A glutamine on a helix near the C-terminus marks the site where the starting nanobody is modelled on YwnA, an HTH-type transcriptional regulator. All structures and binding changes described here are computational predictions, not experimental observations.

Target sequence: MAANSLLASAVQALCVIAWRGAEGANAELLARSLDTNPVVVRRILKALERNGLVRLRPGRHGGVELSRSPADISLDEVYRAVEPKGALFVLRERGNARCPVQRAMTVALPPVFRAADEAVADVLRQTSLAMLAQQAAPPG

Starting nanobody sequence: QVQLQESGGGLVQPGGSLRLSCAASGDVSGAYYRGWYRQSPGKQRELVATIAKLGLTQHVYSVKGRFTISRENAKNAWYLQMNSLKPEDTGVYYCHAKLGRRGNSWGQGTQVTVSS

Co-folded model of the target and the binder:
Amino acid sequence: MAANSLLASAVQALCVIAWRGAEGANAELLARSLDTNPVVVRRILKALERNGLVRLRPGRHGGVELSRSPADISLDEVYRAVEPKGALFVLRERGNARCPVQRAMTVALPPVFRAADEAVADVLRQTSLAMLAQQAAPPG
Amino acid sequence: QVQLQESGGGLVQPGGSLRLSCAASGDVSGAYYRGWYRQSPGKQRELVATIAKLGLTQHVYSVKGRFTISRENAKNAWYLQMNSLKPEDTGVYYCHAKLGRRGNSWGQGTQVTVSS
């Protein structure tokens, strides 16, 4: 499906990790920030780690830190990390192959769906984690 | 490596206008986005505005309604129209192009001073 609260949750988690810096962050802290349970947070963090956005350190004194500068992390990358299936729209699996309209749609719709996917990616590439942090910072 | 050069800075009174231009040495129409940053004395460089590959613009809250980013892809150029200038807009303005996932190009900066 399309992007949802999972992207927003992942972005907020990354911003908290960035804000904490050397003080560090862990799943419990992030769960409090997101007002959710640590199981949800661990799922998000594993997806982010698989995609090179965070490093996880196990154990009692473990935690999570960013793998790259916030300026180098786009929202498109975060989206792809937590929604790896990618496509916003898919063709119906069921249809009458003898119907000429149904056959025409299997040719006509995919380019439109690809263009929509690219437009979303274009918007998300425009925003980095650092840009969001700048907008959240108190006025100077 | 694409080279960027700003122009159009200067001294202006509060309430005045300036138009900054950025010229690129090559085709930037495929860049992820192009933009303008500024750096005030004693502060870190901050985002001002961006324009995406497909043309969507974003402006930071402090300049929304006063500044407008635009582009001319045929000229490899983009612009920042700055209206209703305030003293807090004073700083060095840099144009920027995000050429891809890791590619960045920056201009050398142009001074904008808003003072009585």

Numbering is sequential along each chain and follows no antibody scheme. The glutamine, target Gln126, hydrogen-bonds to binder Thr50 and the Leu56 backbone, with binder Tyr33, Ala52 and Gln58 gathered around it. Nearby, binder Tyr33 and Leu47 rest against target Met131. Each mutant is made from the current lead, initially this nanobody.

## Mutant 1

The combination Tyr32Phe, Tyr33Arg, Ile51Val and Arg101Lys is predicted to impair binding. In the current lead, both CDR1 tyrosines lie against target Arg125. An arginine at position 33 could repel that residue, but the mutant has no reliable pose, and no single mutation can be blamed.

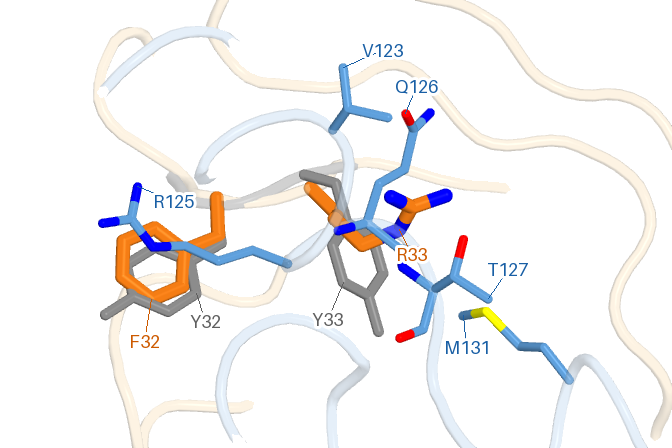
Tyr33Arg and Tyr32Phe near target Arg125, Gln126 and Met131, with old side chains gray, new ones orange and target residues blue. Throughout, dashed lines are the polar contacts of just the one model drawn; only those that persist from model to model count as bonds in the text.

## Mutant 2

With Ile51Met, Ala52Val, Leu56Ile and Arg101Val, the nanobody underperforms in silico. Its placement is uncertain, but valine cannot keep the salt bridge from binder Arg101 to target Glu77, and a branched residue at position 52 may crowd target Gln126. The starting nanobody remains the current lead.

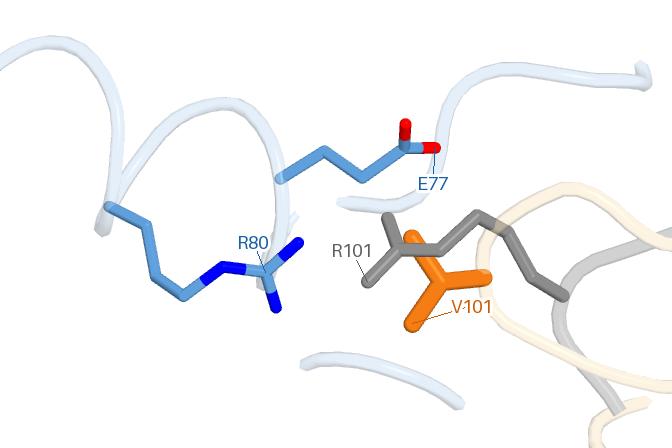
Arg101Val beside target Glu77 and Arg80.

## Mutant 3

Together, Tyr32Glu, Thr50Asn and Lys53Arg are predicted to improve binding. Binder Asn50 keeps the hydrogen bond to target Gln126 and also reaches its backbone, as binder Gln58 now does. Position 53 trades a backbone hydrogen bond to target Asp122 for a salt bridge with target Glu118, despite approaching the like-charged target Arg125. Binder Glu32 lies against Arg125, as the tyrosine did, and may offset that charge. Credit cannot be divided here, and all three mutations enter the current lead.

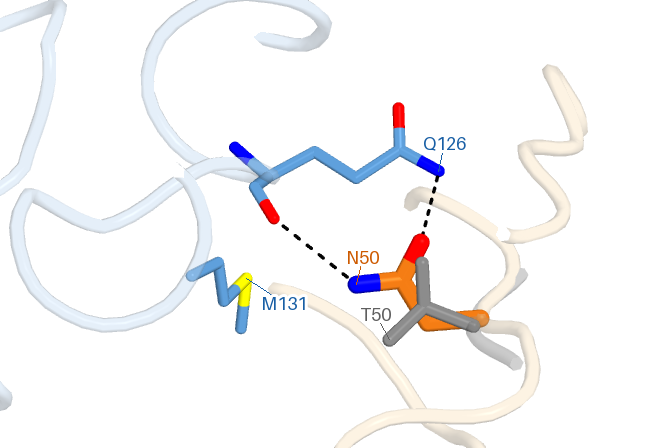
Thr50Asn with target Gln126 and Met131.

## Mutant 4

Gln58Phe alone is predicted to impair binding severely and is dropped. The binder glutamine touches target Gln126 and hydrogen-bonds to its backbone. A phenyl ring cannot make that bond, which may explain why no dependable pose emerges in this background.

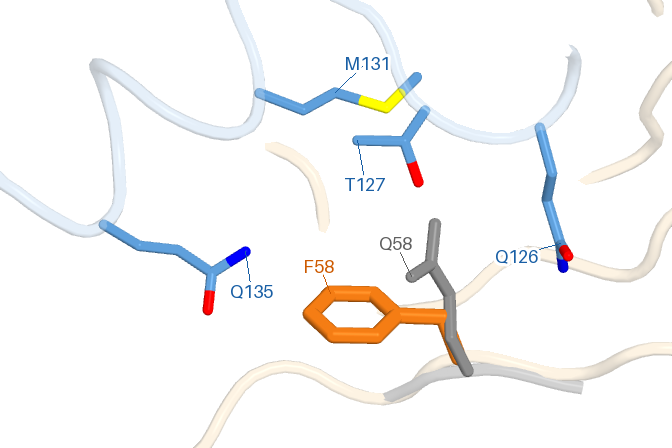
Gln58Phe near target Gln126, Thr127, Met131 and Gln135.

## Mutant 5

A mutant carrying Asn50Asp, Arg53Lys, Leu54Met and Leu56Lys greatly underperforms in silico. With no settled pose, the causes can only be inferred. Aspartate lacks the amide donor that binder Asn50 offers target Gln126, while lysine puts a charge where binder Leu56 meets the nonpolar target Val123.

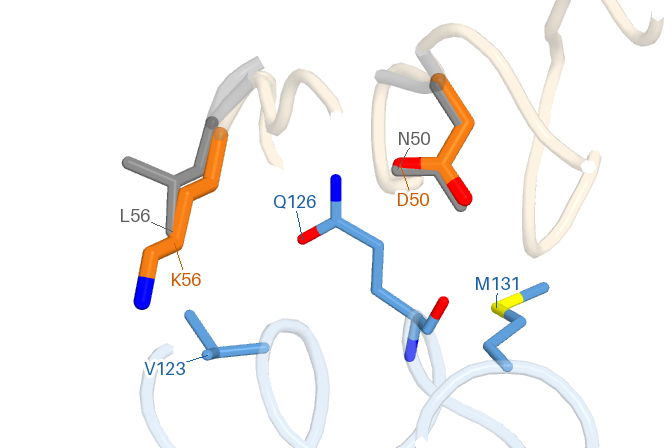
Asn50Asp and Leu56Lys with target Val123, Gln126 and Met131.

## Mutant 6

Introducing Tyr33Gln, Ala52Phe, Leu54Phe and Gln58Arg is predicted to impair binding sharply. Binder Tyr33, Ala52 and Gln58 all touch target Gln126 in the current lead. Removing one ring and placing another where only a methyl group sat may spoil that fit, although the mutant cannot be positioned reliably.

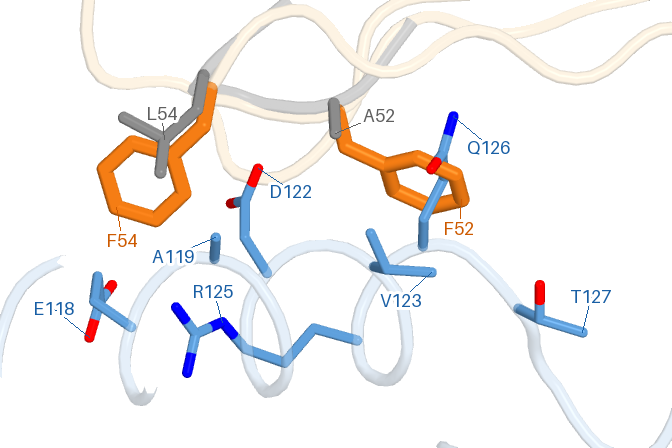
Leu54Phe and Ala52Phe near target Glu118, Asp122 and Gln126.

## Mutant 7

The set Asn50Ser, Leu54Ser, Gln58Ile and Lys98Leu underperforms by a wide margin in silico. No clear binding mode is found. Serine probably covers less of target Glu118, Ala119 and Asp122 than binder Leu54 does, and the mutations at 50 and 58 may cost hydrogen bonds to target Gln126. Binder Lys98 only grazes target Asp72 in the current lead.

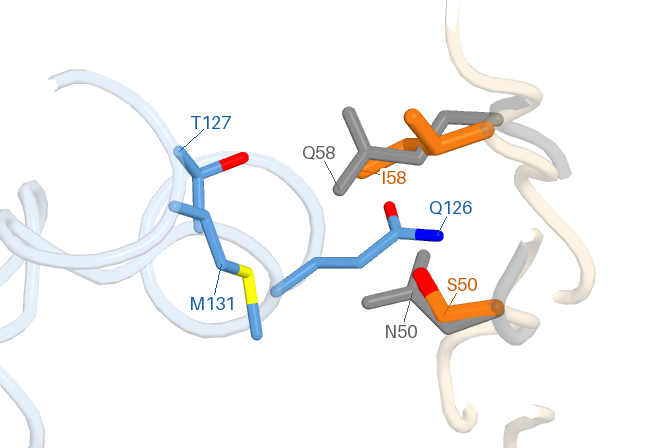
Gln58Ile and Asn50Ser beside target Gln126, Thr127 and Met131.

## Mutant 8

The reversion Arg53Lys is predicted to impair binding greatly. The charge is conserved, yet the pose becomes uncertain. Arginine's longer reach and broad guanidinium group may serve the salt bridge to target Glu118 better than lysine can in this background. Binder Arg53 stays.

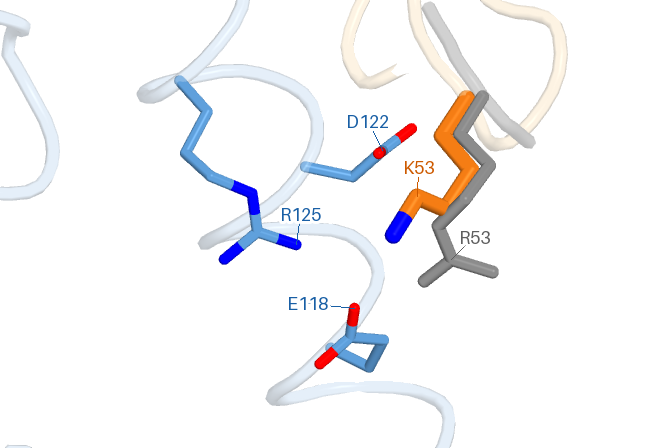
Arg53Lys with target Glu118, Asp122 and Arg125.

## Mutant 9

Glu32Arg markedly underperforms in silico. It replaces an acidic side chain lying against target Arg125 with a basic one, and no trustworthy pose results. Repulsion is a plausible cause, particularly with binder Arg53 already close to the same target residue.

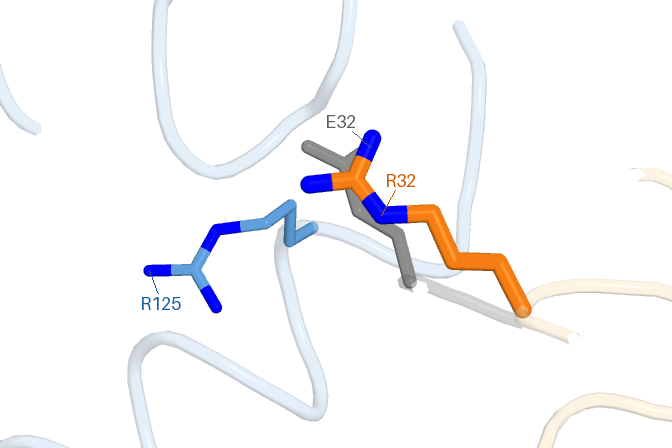
Glu32Arg next to target Arg125.

## Mutant 10

Combining Glu32Leu, Asn50Tyr, Ile51Ala and Leu54Lys is predicted to impair binding heavily. Tyrosine may be too bulky for the space where binder Asn50 hydrogen-bonds to target Gln126, but the complex is too poorly defined to separate the effects. Mutant 3 remains the current lead.

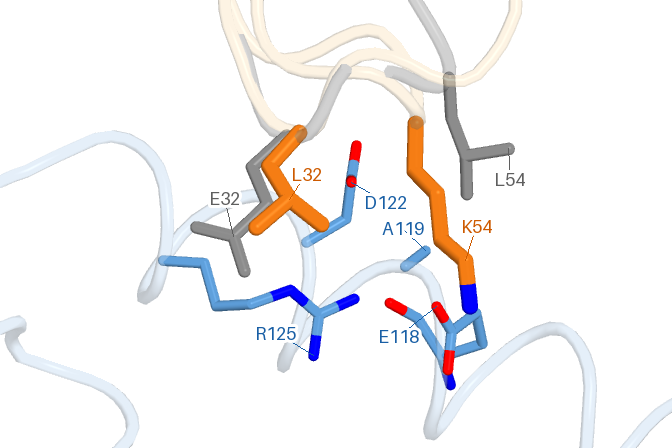
Leu54Lys and Glu32Leu near target Glu118, Ala119, Asp122 and Arg125.

## Mutant 11

With Val28Ile, Glu32Leu, Leu54Ile and Gln58Phe, the nanobody outperforms the current lead in silico. The pose shifts. Binder position 58 leaves target Gln126, and its new ring settles against target Thr127, Met131 and Leu132, a largely nonpolar patch. Binder position 54 moves from target Glu118, Ala119 and Asp122 to Val123 and Gln126, hydrogen-bonding to the latter through its own backbone. Binder Leu32 touches target Arg125 and Gln126, while binder Ile28 makes no lasting contact.

Elsewhere, binder Arg53 now pairs with target Asp122 and forms a backbone hydrogen bond to target Gln126, and binder Asn50 meets target Met131. Binder Tyr33 loses contact with target Arg125, and binder Leu47 exchanges its hydrogen bond to target Gln134 for packing. Since Gln58Phe alone fares so poorly, its fit probably depends on the accompanying mutations and the shifted pose. All four are carried forward.

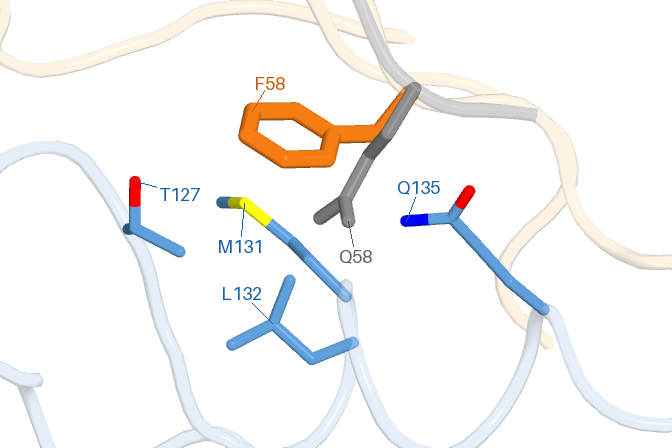
Gln58Phe with target Thr127, Met131, Leu132 and Gln135.

## Mutant 12

Gly100Ser leaves predicted binding essentially unchanged and is not retained. Neither residue at this CDR3 position engages the target consistently, which fits the neutral result.

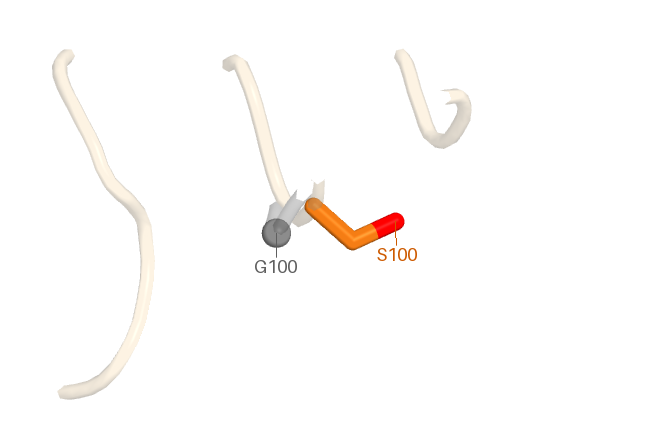
Gly100Ser, with no target residue close enough to be drawn.

## Mutant 13

Leu32Tyr, which restores the starting residue, underperforms in silico. Tyrosine touches target Arg125 and Gln126 just as leucine does, but binder Phe58 loses contact with target Leu132. The larger ring may nudge the nanobody enough to loosen packing elsewhere. Leucine is kept.

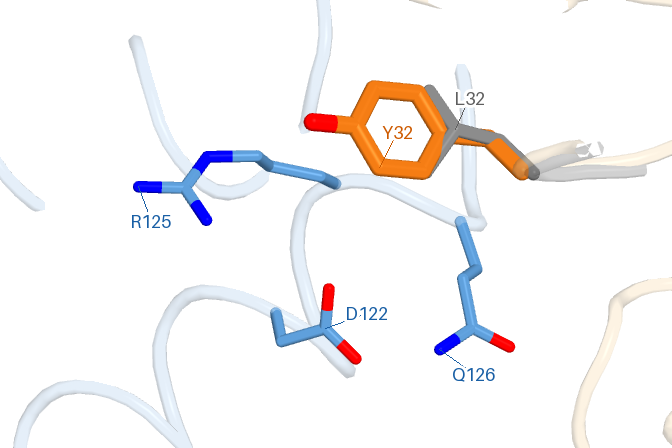
Leu32Tyr beside target Asp122, Arg125 and Gln126.

## Mutant 14

Asn50Thr, another reversion, is predicted to improve binding and joins the current lead. Both side chains lie against target Met131, and binder Phe58 gains contact with target Gln135. In the shifted pose, asparagine no longer hydrogen-bonds to target Gln126, so the methyl-bearing threonine is plausibly a better neighbour for methionine.

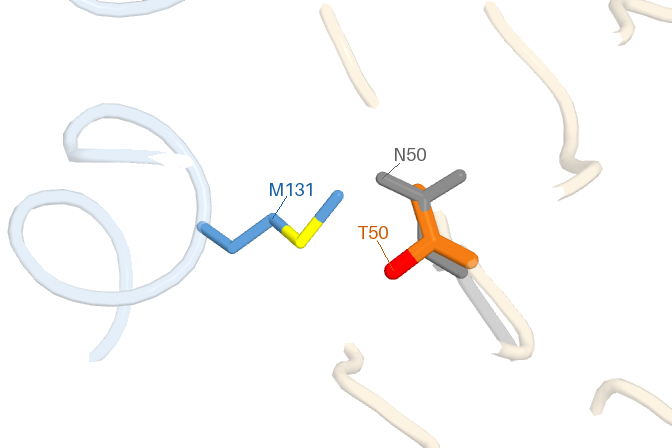
Asn50Thr next to target Met131.

## Mutant 15

Together, Leu32Arg, Tyr33Arg, Arg53Ile and Arg101Lys are predicted to impair binding severely, and none is kept. The mutant has no well-defined pose. Isoleucine cannot maintain the salt bridge from binder Arg53 to target Asp122, and the new CDR1 arginines may repel target Arg125 while disturbing packing around target Gln126 and Met131. Binder Arg101 has no stable contact to lose.

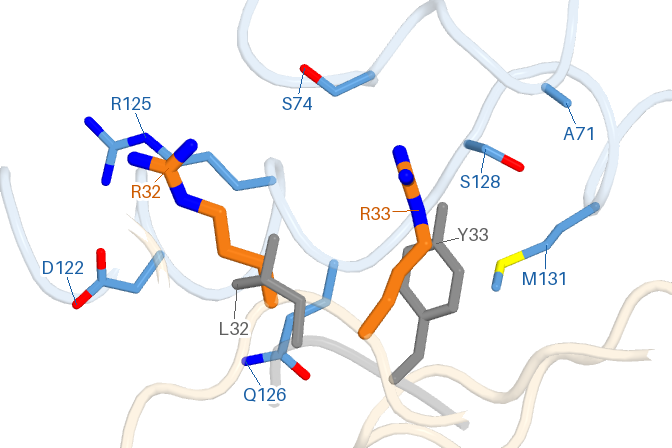
Tyr33Arg and Leu32Arg near target Asp122, Arg125, Gln126 and Met131.

## Final design

Mutant 14 is the best design and far outperforms the starting nanobody in silico. Its net mutations are Val28Ile, Tyr32Leu, Lys53Arg, Leu54Ile and Gln58Phe, and its interface is predicted with confidence.

Final sequence: QVQLQESGGGLVQPGGSLRLSCAASGDISGALYRGWYRQSPGKQRELVATIARIGLTFHVYSVKGRFTISRENAKNAWYLQMNSLKPEDTGVYYCHAKLGRRGNSWGQGTQVTVSS

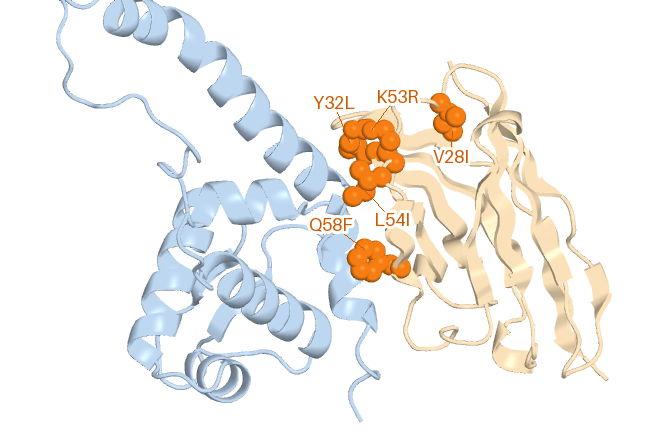
The final complex, with the target pale blue, the binder pale orange and side chains that differ from the start as orange spheres.

The predictions favor a binder that surrounds target Gln126 and covers the nonpolar surface at target Met131. Around the glutamine, the preferred binder has an aliphatic Leu32, an aromatic Tyr33 and a small Ala52, with backbone hydrogen bonds from Arg53 and Ile54. The arginine also supplies a salt bridge to target Asp122. Over the methionine lie binder Tyr33, Leu47, a compact Thr50 and an aromatic Phe58. Binder His59, Val60, Tyr61 and Lys64 extend the interface along target Gln134 to Pro138, although no mutation tests them.

The predictions disfavor arginine at binder position 32, beside target Arg125, and, in the backgrounds tested, lysine at 53 and tyrosine in place of Leu32. Enlarging binder Ala52 or replacing Tyr33 also looks risky, though that evidence comes only from combined mutations. Positions 50 and 58 depend on the pose: amides are favored where they reach the backbone of target Gln126, and threonine and phenylalanine where they face target Met131.